The target is a DUF4186 domain-containing protein from the PVC group.

Target sequence: MVKLSDKDWNALKKKLSDDGRIDKFILGEPEQEYVTSRGIDILRLHAADFVNKRLAPANPKNDGRQTPTKGHPVFIAQHACGCNDRASLEEFFGIEMGRELTADEAALVVNVILRWIEEHLDS

Starting nanobody, numbered sequentially along the chain: QVQLVETGGGLVQPGGSLKLSCAASGSNIRFFFMGWYRQAPGKQRELVATMTTSGLTLSEDSVKGRFTISRDNAKNTVYLQMNSLKPEDTAVYYCNAIDSENPGADYWGQGTQVTVSS

Computed backbone of the complex, before any changes:
Amino acid sequence: MVKLSDKDWNALKKKLSDDGRIDKFILGEPEQEYVTSRGIDILRLHAADFVNKRLAPANPKNDGRQTPTKGHPVFIAQHACGCNDRASLEEFFGIEMGRELTADEAALVVNVILRWIEEHLDS
Amino acid sequence: QVQLVETGGGLVQPGGSLKLSCAASGSNIRFFFMGWYRQAPGKQRELVATMTTSGLTLSEDSVKGRFTISRDNAKNTVYLQMNSLKPEDTAVYYCNAIDSENPGADYWGQGTQVTVSS
Repeated sequence: MVKLSDKDWNALKKKLSDDGRIDKFILGEPEQEYVTSRGIDILRLHAADFVNKRLAPANPKNDGRQTPTKGHPVFIAQHACGCNDRASLEEFFGIEMGRELTADEAALVVNVILRWIEEHLDS
Repeated sequence: QVQLVETGGGLVQPGGSLKLSCAASGSNIRFFFMGWYRQAPGKQRELVATMTTSGLTLSEDSVKGRFTISRDNAKNTVYLQMNSLKPEDTAVYYCNAIDSENPGADYWGQGTQVTVSS
């Protein structure tokens, strides 16, 4: 499983900040309660499922629009972190469009999602 | 939008086994995160095991190796196989569902009693 180093996380955050993306998103109190009432381990399982189903395929259904903008903390994190569609993955993660994500790439994306969520629980 | 009915609870001796079933209706569970929770008298409801639509699972530490969650999408049913039962497993067991397409709310069954008594 690919670990997300502080250095790599900070580099990604800078890239997202320069784009003006990461500062547009927060976890509101309902989303924070969603996380705290279920626990981060359940959220990781949900994130893995969403990534594998909606993002990992070589040609995801409705790419560009497959990640909702609300309704789950993971969806918000995906938009903040540039992992909401394949174009964003290519731009911010360097993951080529047109092929399926590798297991390591999917794991990295999940780790980014959870890292953003953890940083936004107690802001 | 989804109704959940648990069956298979009962009285069992320590060391015994039970298999709980949760029959779903109104929606296809292939699109749902499915789970089992339990609540003993005077305690908070706690996770027992959960399974995503892709089959990823998480189980509470106290039941790992003894309890197994599974599902049969064709029968629209989720199961909990409980082995090596202990008196501490005595509780009402609830089926839980979350629509992975609209994951903001949980659906719950009414529960089935499991009693482990010598």

All structures and outcomes here are computed predictions, not measurements.

## Variant 1

Binder Gly104 grazes target Tyr34 and Gly71, and binder Asp106 forms a salt bridge with target Arg38. Does Gly104→Pro + Asp106→Thr improve the fit?

No, predicted binding worsens, and the starting nanobody remains the working design. Pro104 adds little contact, and Thr106 offers Arg38 only a hydrogen bond, probably a poor replacement for paired charges.

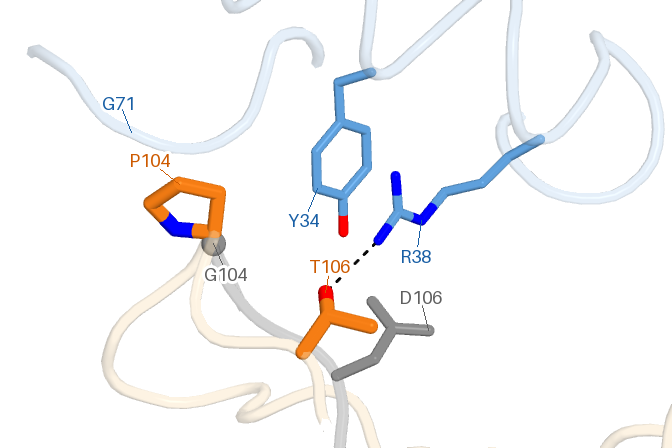
Gly104→Pro + Asp106→Thr near target Tyr34, Arg38 and Gly71, with old side chains gray, new ones orange and target residues blue. Throughout, dashed lines are the polar contacts of just the one model drawn; only those that persist from model to model count as bonds in the text.

## Variant 2

In the binder's CDR3 loop, Pro103 rests against target His72 and Phe75 and hydrogen-bonds through its backbone to Tyr34, while neighbouring Gly104 makes little contact. After Pro103→Val + Gly104→Leu, is binding tighter or looser?

Tighter, by prediction, and this becomes the working design. Val103 lies against target Tyr34 and His72 and makes a backbone-to-backbone hydrogen bond with Gly71, while Leu104 finds no steady partner. Unlike proline, valine has a backbone NH to donate, which may explain the gain, though neither substitution is tested alone.

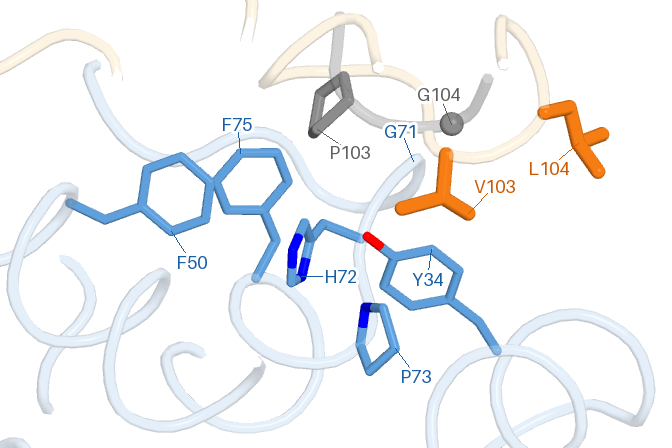
Pro103→Val + Gly104→Leu near target Tyr34, Gly71, His72 and Phe75.

## Variant 3

Also in CDR3, Ile98 contacts target Tyr34 and Arg38, and Ser100 skims target Phe50, His72 and Phe75. Where does Ile98→Val + Ser100→Thr stand against the working design?

Far behind in predicted binding. Both new residues make only faint contact, and Val103 loses its bond to target Gly71. An added branch at position 100 may unsettle the loop.

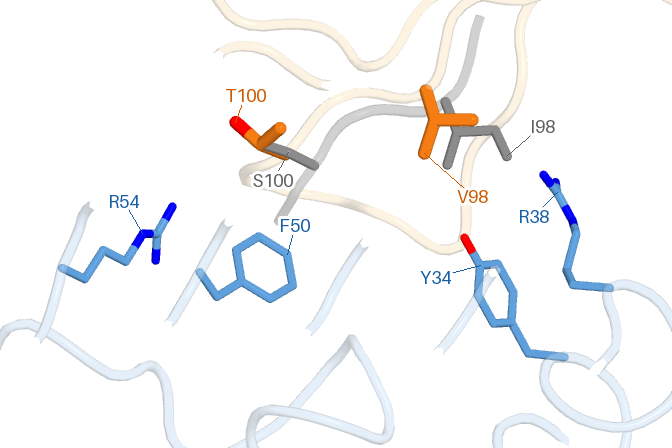
Ile98→Val + Ser100→Thr near target Tyr34, Arg38, Phe50 and Arg54.

## Variant 4

Leu56 in CDR2 lies across target Leu45, Ala48 and Asp49. Binder Ile98 meets target Tyr34 and Arg38, and Ser100 makes only light contact. Is Leu56→Gly + Ile98→Val + Ser100→Thr affinity-enhancing, affinity-reducing or neutral?

Affinity-reducing, as modelled. Thr100 leans on target Phe50, but Gly56 and Val98 scarcely reach the target. The loss is smaller than in variant 3, suggesting that Gly56 softens the damage from the other pair.

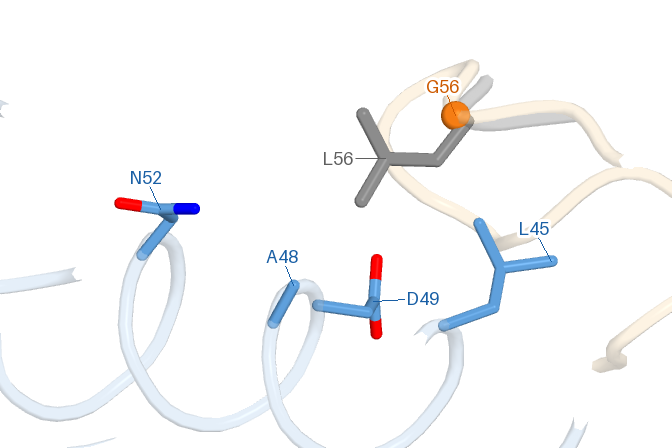
Leu56→Gly near target Leu45, Ala48 and Asp49.

## Variant 5

Binder Leu56 covers target Leu45, Ala48 and Asp49, while Asn102 in CDR3 brushes target Gly71. Does binding go down with Leu56→Gly + Asn102→Gly?

Yes, it is predicted to fall. Both glycines make marginal contact, and binder Tyr37 loses its hydrogen bond to target Arg38, although binder Ser100 gains bonds to target Lys53 and Arg54. Extra flexibility in CDR3 may be the cost.

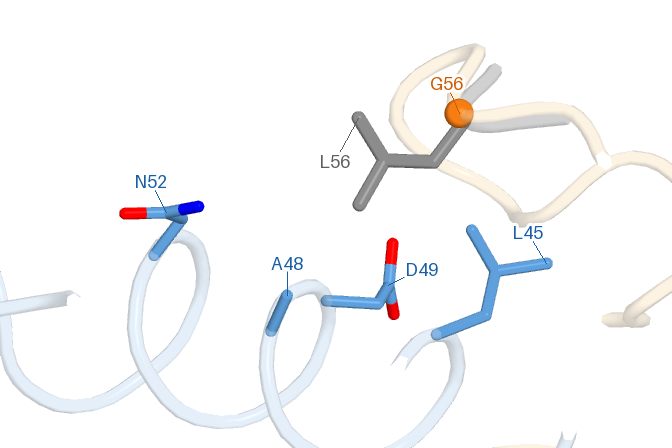
Leu56→Gly beside target Leu45, Ala48, Asp49 and Asn52.

## Variant 6

Thr52 in CDR2 contacts target Leu45 and hydrogen-bonds to Asp49, while binder Val103 engages target Tyr34, Gly71 and His72. Is binding preserved with Thr52→Asn + Val103→Leu?

No, computed binding drops sharply. The new Asn52 keeps threonine's contacts and adds a bond to the backbone of target Leu45, but Leu103 retains only His72. The longer leucine may sit less well here than valine.

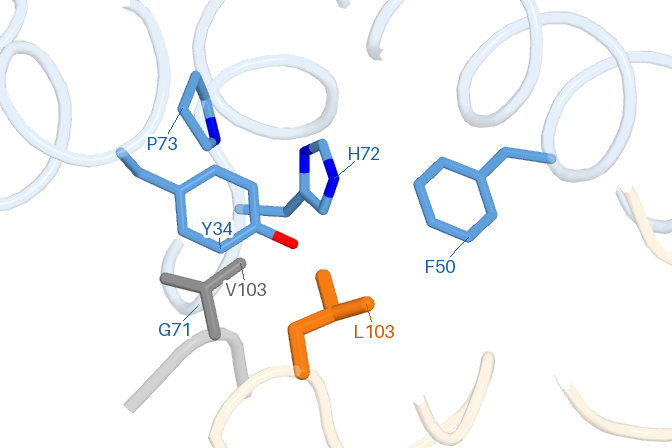
Val103→Leu near target Tyr34, Gly71 and His72.

## Variant 7

In CDR2, Leu56 covers target Leu45, Ala48 and Asp49, Thr57 grazes Leu45, and Leu58 spans target Asp41, Ile42 and Leu45. Does Leu56→Phe + Thr57→Tyr + Leu58→Gly improve complementarity?

No, predicted binding is much worse. Phe56 reaches target Ala48, Asp49 and Asn52, but Tyr57 and Gly58 only skim Leu45. Removing Leu58 probably uncovers a hydrophobic patch on the target helix that the new rings do not fill.

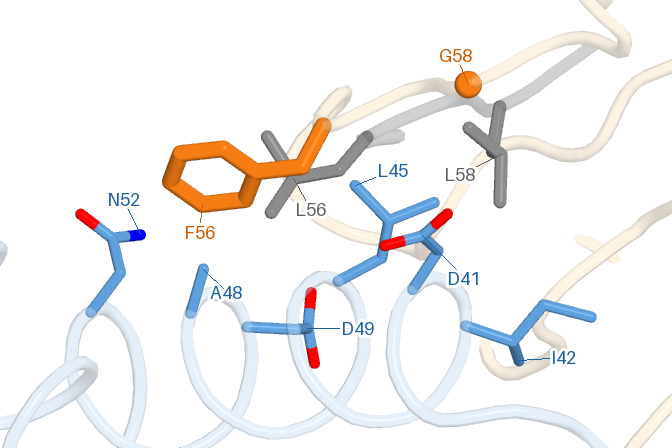
Leu56→Phe + Leu58→Gly near target Asp41, Ile42, Leu45 and Asp49.

## Variant 8

Binder Glu101 forms a salt bridge with target Arg54 and rests on Phe75, while binder Asp106 pairs with target Arg38. After Glu101→Asp + Asp106→Asn, does the nanobody hold on more or less tightly?

Less tightly, by prediction. The shorter Asp101 keeps its salt bridge but loses Phe75, and neutral Asn106 only hydrogen-bonds to Arg38. Lost reach, lost charge or both could be responsible.

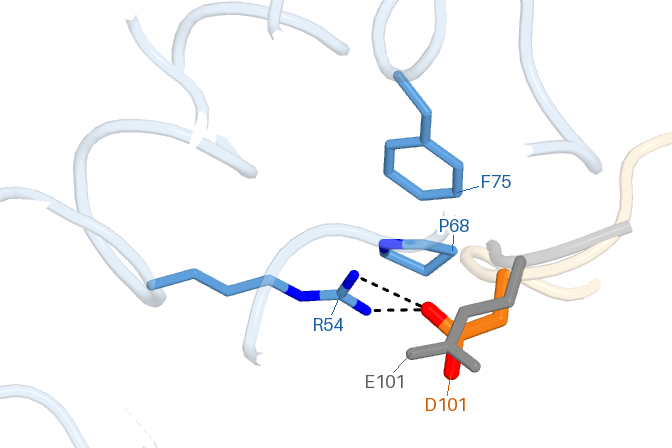
Glu101→Asp near target Arg54, Pro68 and Phe75.

## Variant 9

In CDR2, Thr50 brushes target Leu45, and Ser54 hydrogen-bonds to target Asp49 and contacts Lys53. Binder Asp106 pairs with target Arg38. How does Thr50→Pro + Ser54→Thr + Asp106→Gly compare with the working design?

Its modelled binding trails badly. Pro50 settles against target Ile42 and Leu45, and Thr54 keeps serine's bonds. However, target Arg38 loses both the salt bridge and its hydrogen bond with binder Asn96, which likely outweighs the added packing.

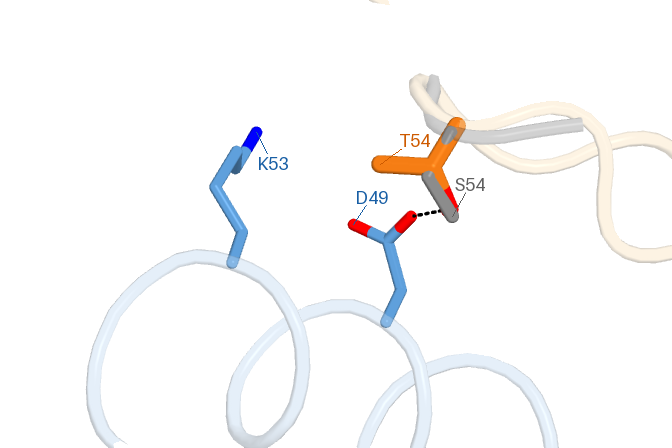
Ser54→Thr near target Asp49 and Lys53.

## Variant 10

Binder Leu56 covers target Leu45, Ala48 and Asp49, neighbouring Thr57 grazes Leu45, and binder Ile98 meets target Tyr34 and Arg38. Does Leu56→Gly + Thr57→Ile + Ile98→Val enhance affinity, reduce it or leave it alone?

It enhances predicted affinity, and all three substitutions join the working design. Val98 holds target Tyr34 and Leu104 gains target Pro30, but Gly56 and Ile57 hardly reach Leu45, and hydrogen bonds from binder Tyr37 to target Arg38 and binder Thr53 to target Lys53 disappear. These contacts do not readily explain the gain. Comparison with variant 4 points to adding Ile57, keeping Ser100, or both.

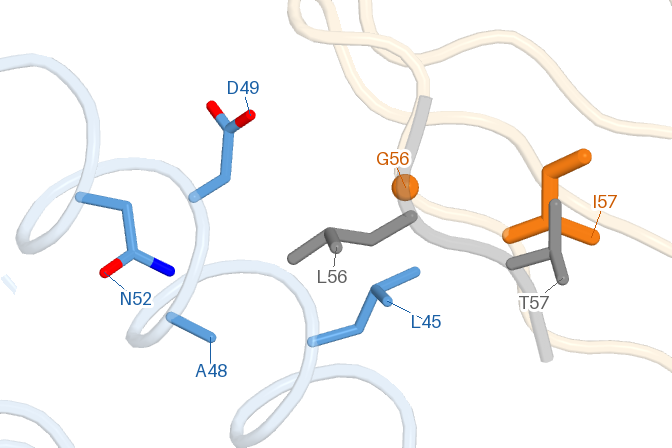
Leu56→Gly + Thr57→Ile near target Leu45, Ala48 and Asp49.

## Variant 11

Binder Gly56 skims target Leu45, Leu58 contacts target Asp41 and Ile42, and Val103 engages target Tyr34, Gly71 and His72. Does Gly56→Tyr + Leu58→Ala + Val103→Thr lower binding?

Yes, steeply, in the prediction. Tyr56 covers target Leu45, Ala48 and Asp49 and hydrogen-bonds to Asn52, but Ala58 meets only Leu45, and Thr103 loses valine's packing and backbone bond. Threonine is shaped like valine, so its polarity may be at fault, along with the shortened side chain at 58.

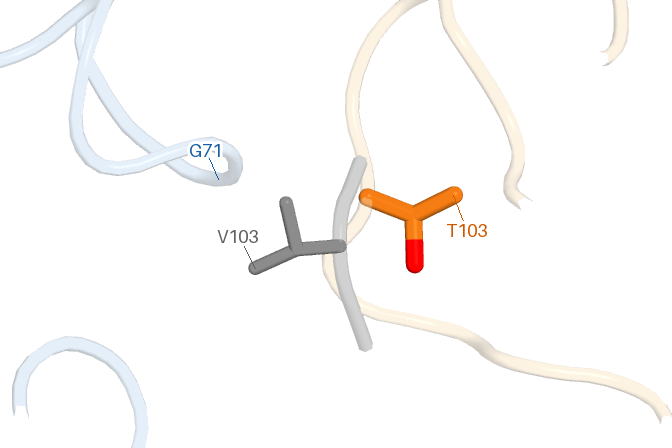
Val103→Thr near target Gly71, with the old binder overlaid on the new pose.

## Variant 12

Phe32 in CDR1 has no steady partner, binder Thr53 hydrogen-bonds to target Asp49, and Val103 sits against target Tyr34 and His72. Does binding hold up with Phe32→Tyr + Thr53→Asp + Val103→Leu?

No, it is predicted to weaken greatly. Tyr32 stays unengaged, while Leu103 keeps valine's contacts and adds target Pro73. Asp53 forms a salt bridge with target Lys53 but lies close to negative Asp49, which loses its bond to the backbone of binder Ser54. Charge repulsion is a plausible contributor.

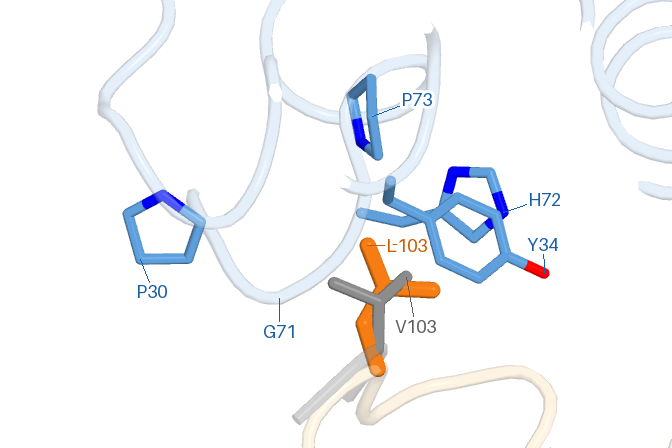
Val103→Leu near target Tyr34, Gly71, His72 and Pro73.

## Variant 13

Binder Thr53 bonds to target Asp49, Val103 engages target Tyr34, Gly71 and His72, and binder Ala105 has no lasting contact. Does Thr53→Gly + Val103→Ile + Ala105→Asp make a better interface?

No, predicted binding is about unchanged, and the working design stays. Ile103 keeps valine's contacts and adds target Glu31 and Pro73, Gly53 gives up the hydrogen bond, and Asp105 finds no partner. Gains and losses may cancel.

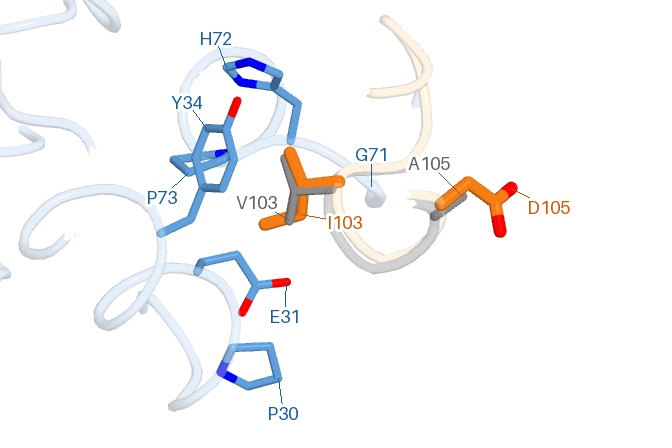
Val103→Ile + Ala105→Asp near target Glu31, Tyr34, His72 and Pro73.

## Variant 14

In CDR3, Ser100 skims target Phe50, His72 and Phe75, Val103 bonds to target Gly71, and Asp106 pairs with target Arg38. After Ser100→Ala + Val103→Tyr + Asp106→Ser, is binding stronger or weaker?

Much weaker, as computed. Ala100 remains peripheral. Tyr103 spreads widely and hydrogen-bonds to target Glu31 but loses the Gly71 backbone bond, and Ser106 hardly reaches Arg38. Broader contact apparently cannot replace those specific interactions.

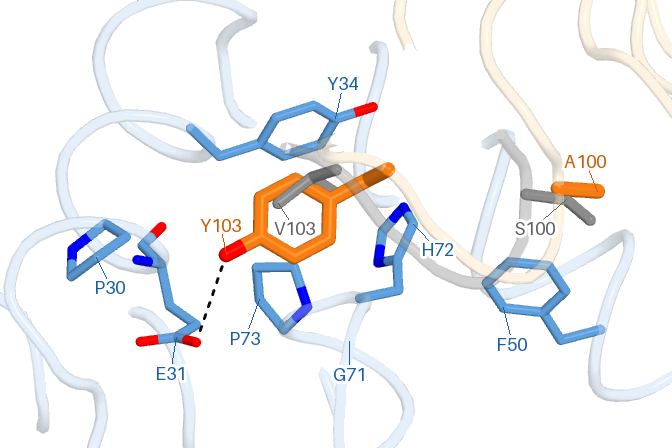
Ser100→Ala + Val103→Tyr near target Glu31, Tyr34, Phe50 and His72.

## Variant 15

Binder Leu104 rests on target Pro30, and Asp106 pairs with target Arg38. Where does Leu104→Thr + Asp106→Trp stand relative to the working design?

Behind it in expected binding. Thr104 still meets Pro30, and Trp106 lies against target Tyr34 and Arg38. The ring offers surface but no negative charge, so the missing salt bridge is again a likely cause.

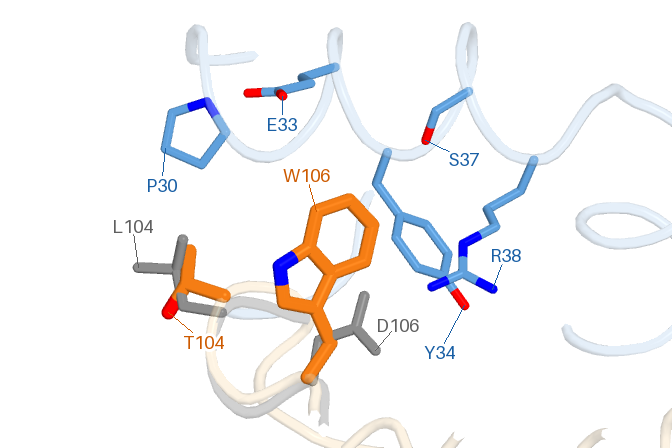
Leu104→Thr + Asp106→Trp near target Pro30, Tyr34 and Arg38.

## Variant 16

Binder Thr53 hydrogen-bonds to target Asp49, and Leu58 contacts target Asp41 and Ile42. Is Thr53→Arg + Leu58→Lys helpful, harmful or neutral for affinity?

Very harmful, by prediction. Arg53 and Lys58 form salt bridges with Asp49 and Asp41, respectively. Yet Arg53 approaches positive target Arg54, the Ile42 contact at position 58 goes, and binder Thr52 loses its bond to Asp49. Surface salt bridges compete with water and probably cannot repay these costs.

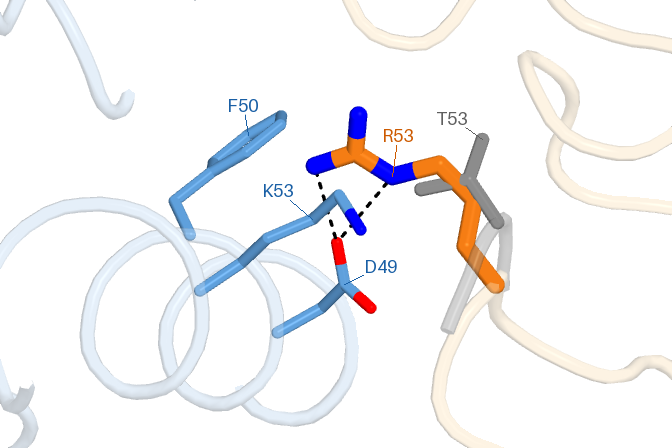
Thr53→Arg near target Asp49, Phe50 and Lys53.

## What the predictions favor

The best design is variant 10, which carries Leu56→Gly + Thr57→Ile + Ile98→Val + Pro103→Val + Gly104→Leu. It is predicted to bind far better than the start, with a confidently modelled interface.

Final sequence: QVQLVETGGGLVQPGGSLKLSCAASGSNIRFFFMGWYRQAPGKQRELVATMTTSGGILSEDSVKGRFTISRDNAKNTVYLQMNSLKPEDTAVYYCNAVDSENVLADYWGQGTQVTVSS

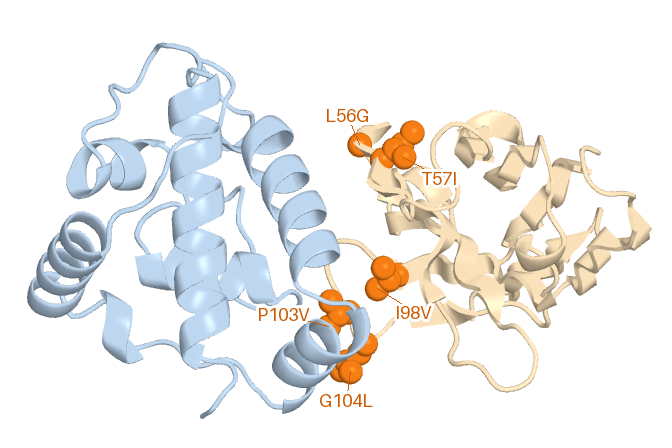
The final complex, with the target pale blue, the binder pale orange and side chains that differ from the start as orange spheres.

Along the target helix, the predictions favor hydrophobic cover: binder Phe33 on target His46 and Phe50, and binder Leu47 and Leu58 on target Ile42. Small, neutral hydroxyl side chains at binder positions 52 to 54 suit target Asp49, while position 56 can do without a side chain.

In CDR3, they favor a compact hydrophobic residue at 103, valine or perhaps isoleucine, that meets target Tyr34 and His72 while its backbone bonds to Gly71. Binder Val98 and Leu104 add contact with target Tyr34 and Pro30, and acidic Glu101 and Asp106 pair with target Arg54 and Arg38.

The predictions disfavor replacing binder Asp106, Leu58 or Ser100, placing a charge at 53, or putting leucine, threonine or tyrosine at 103. Because these substitutions always come with others, each warning is an inference from combined changes.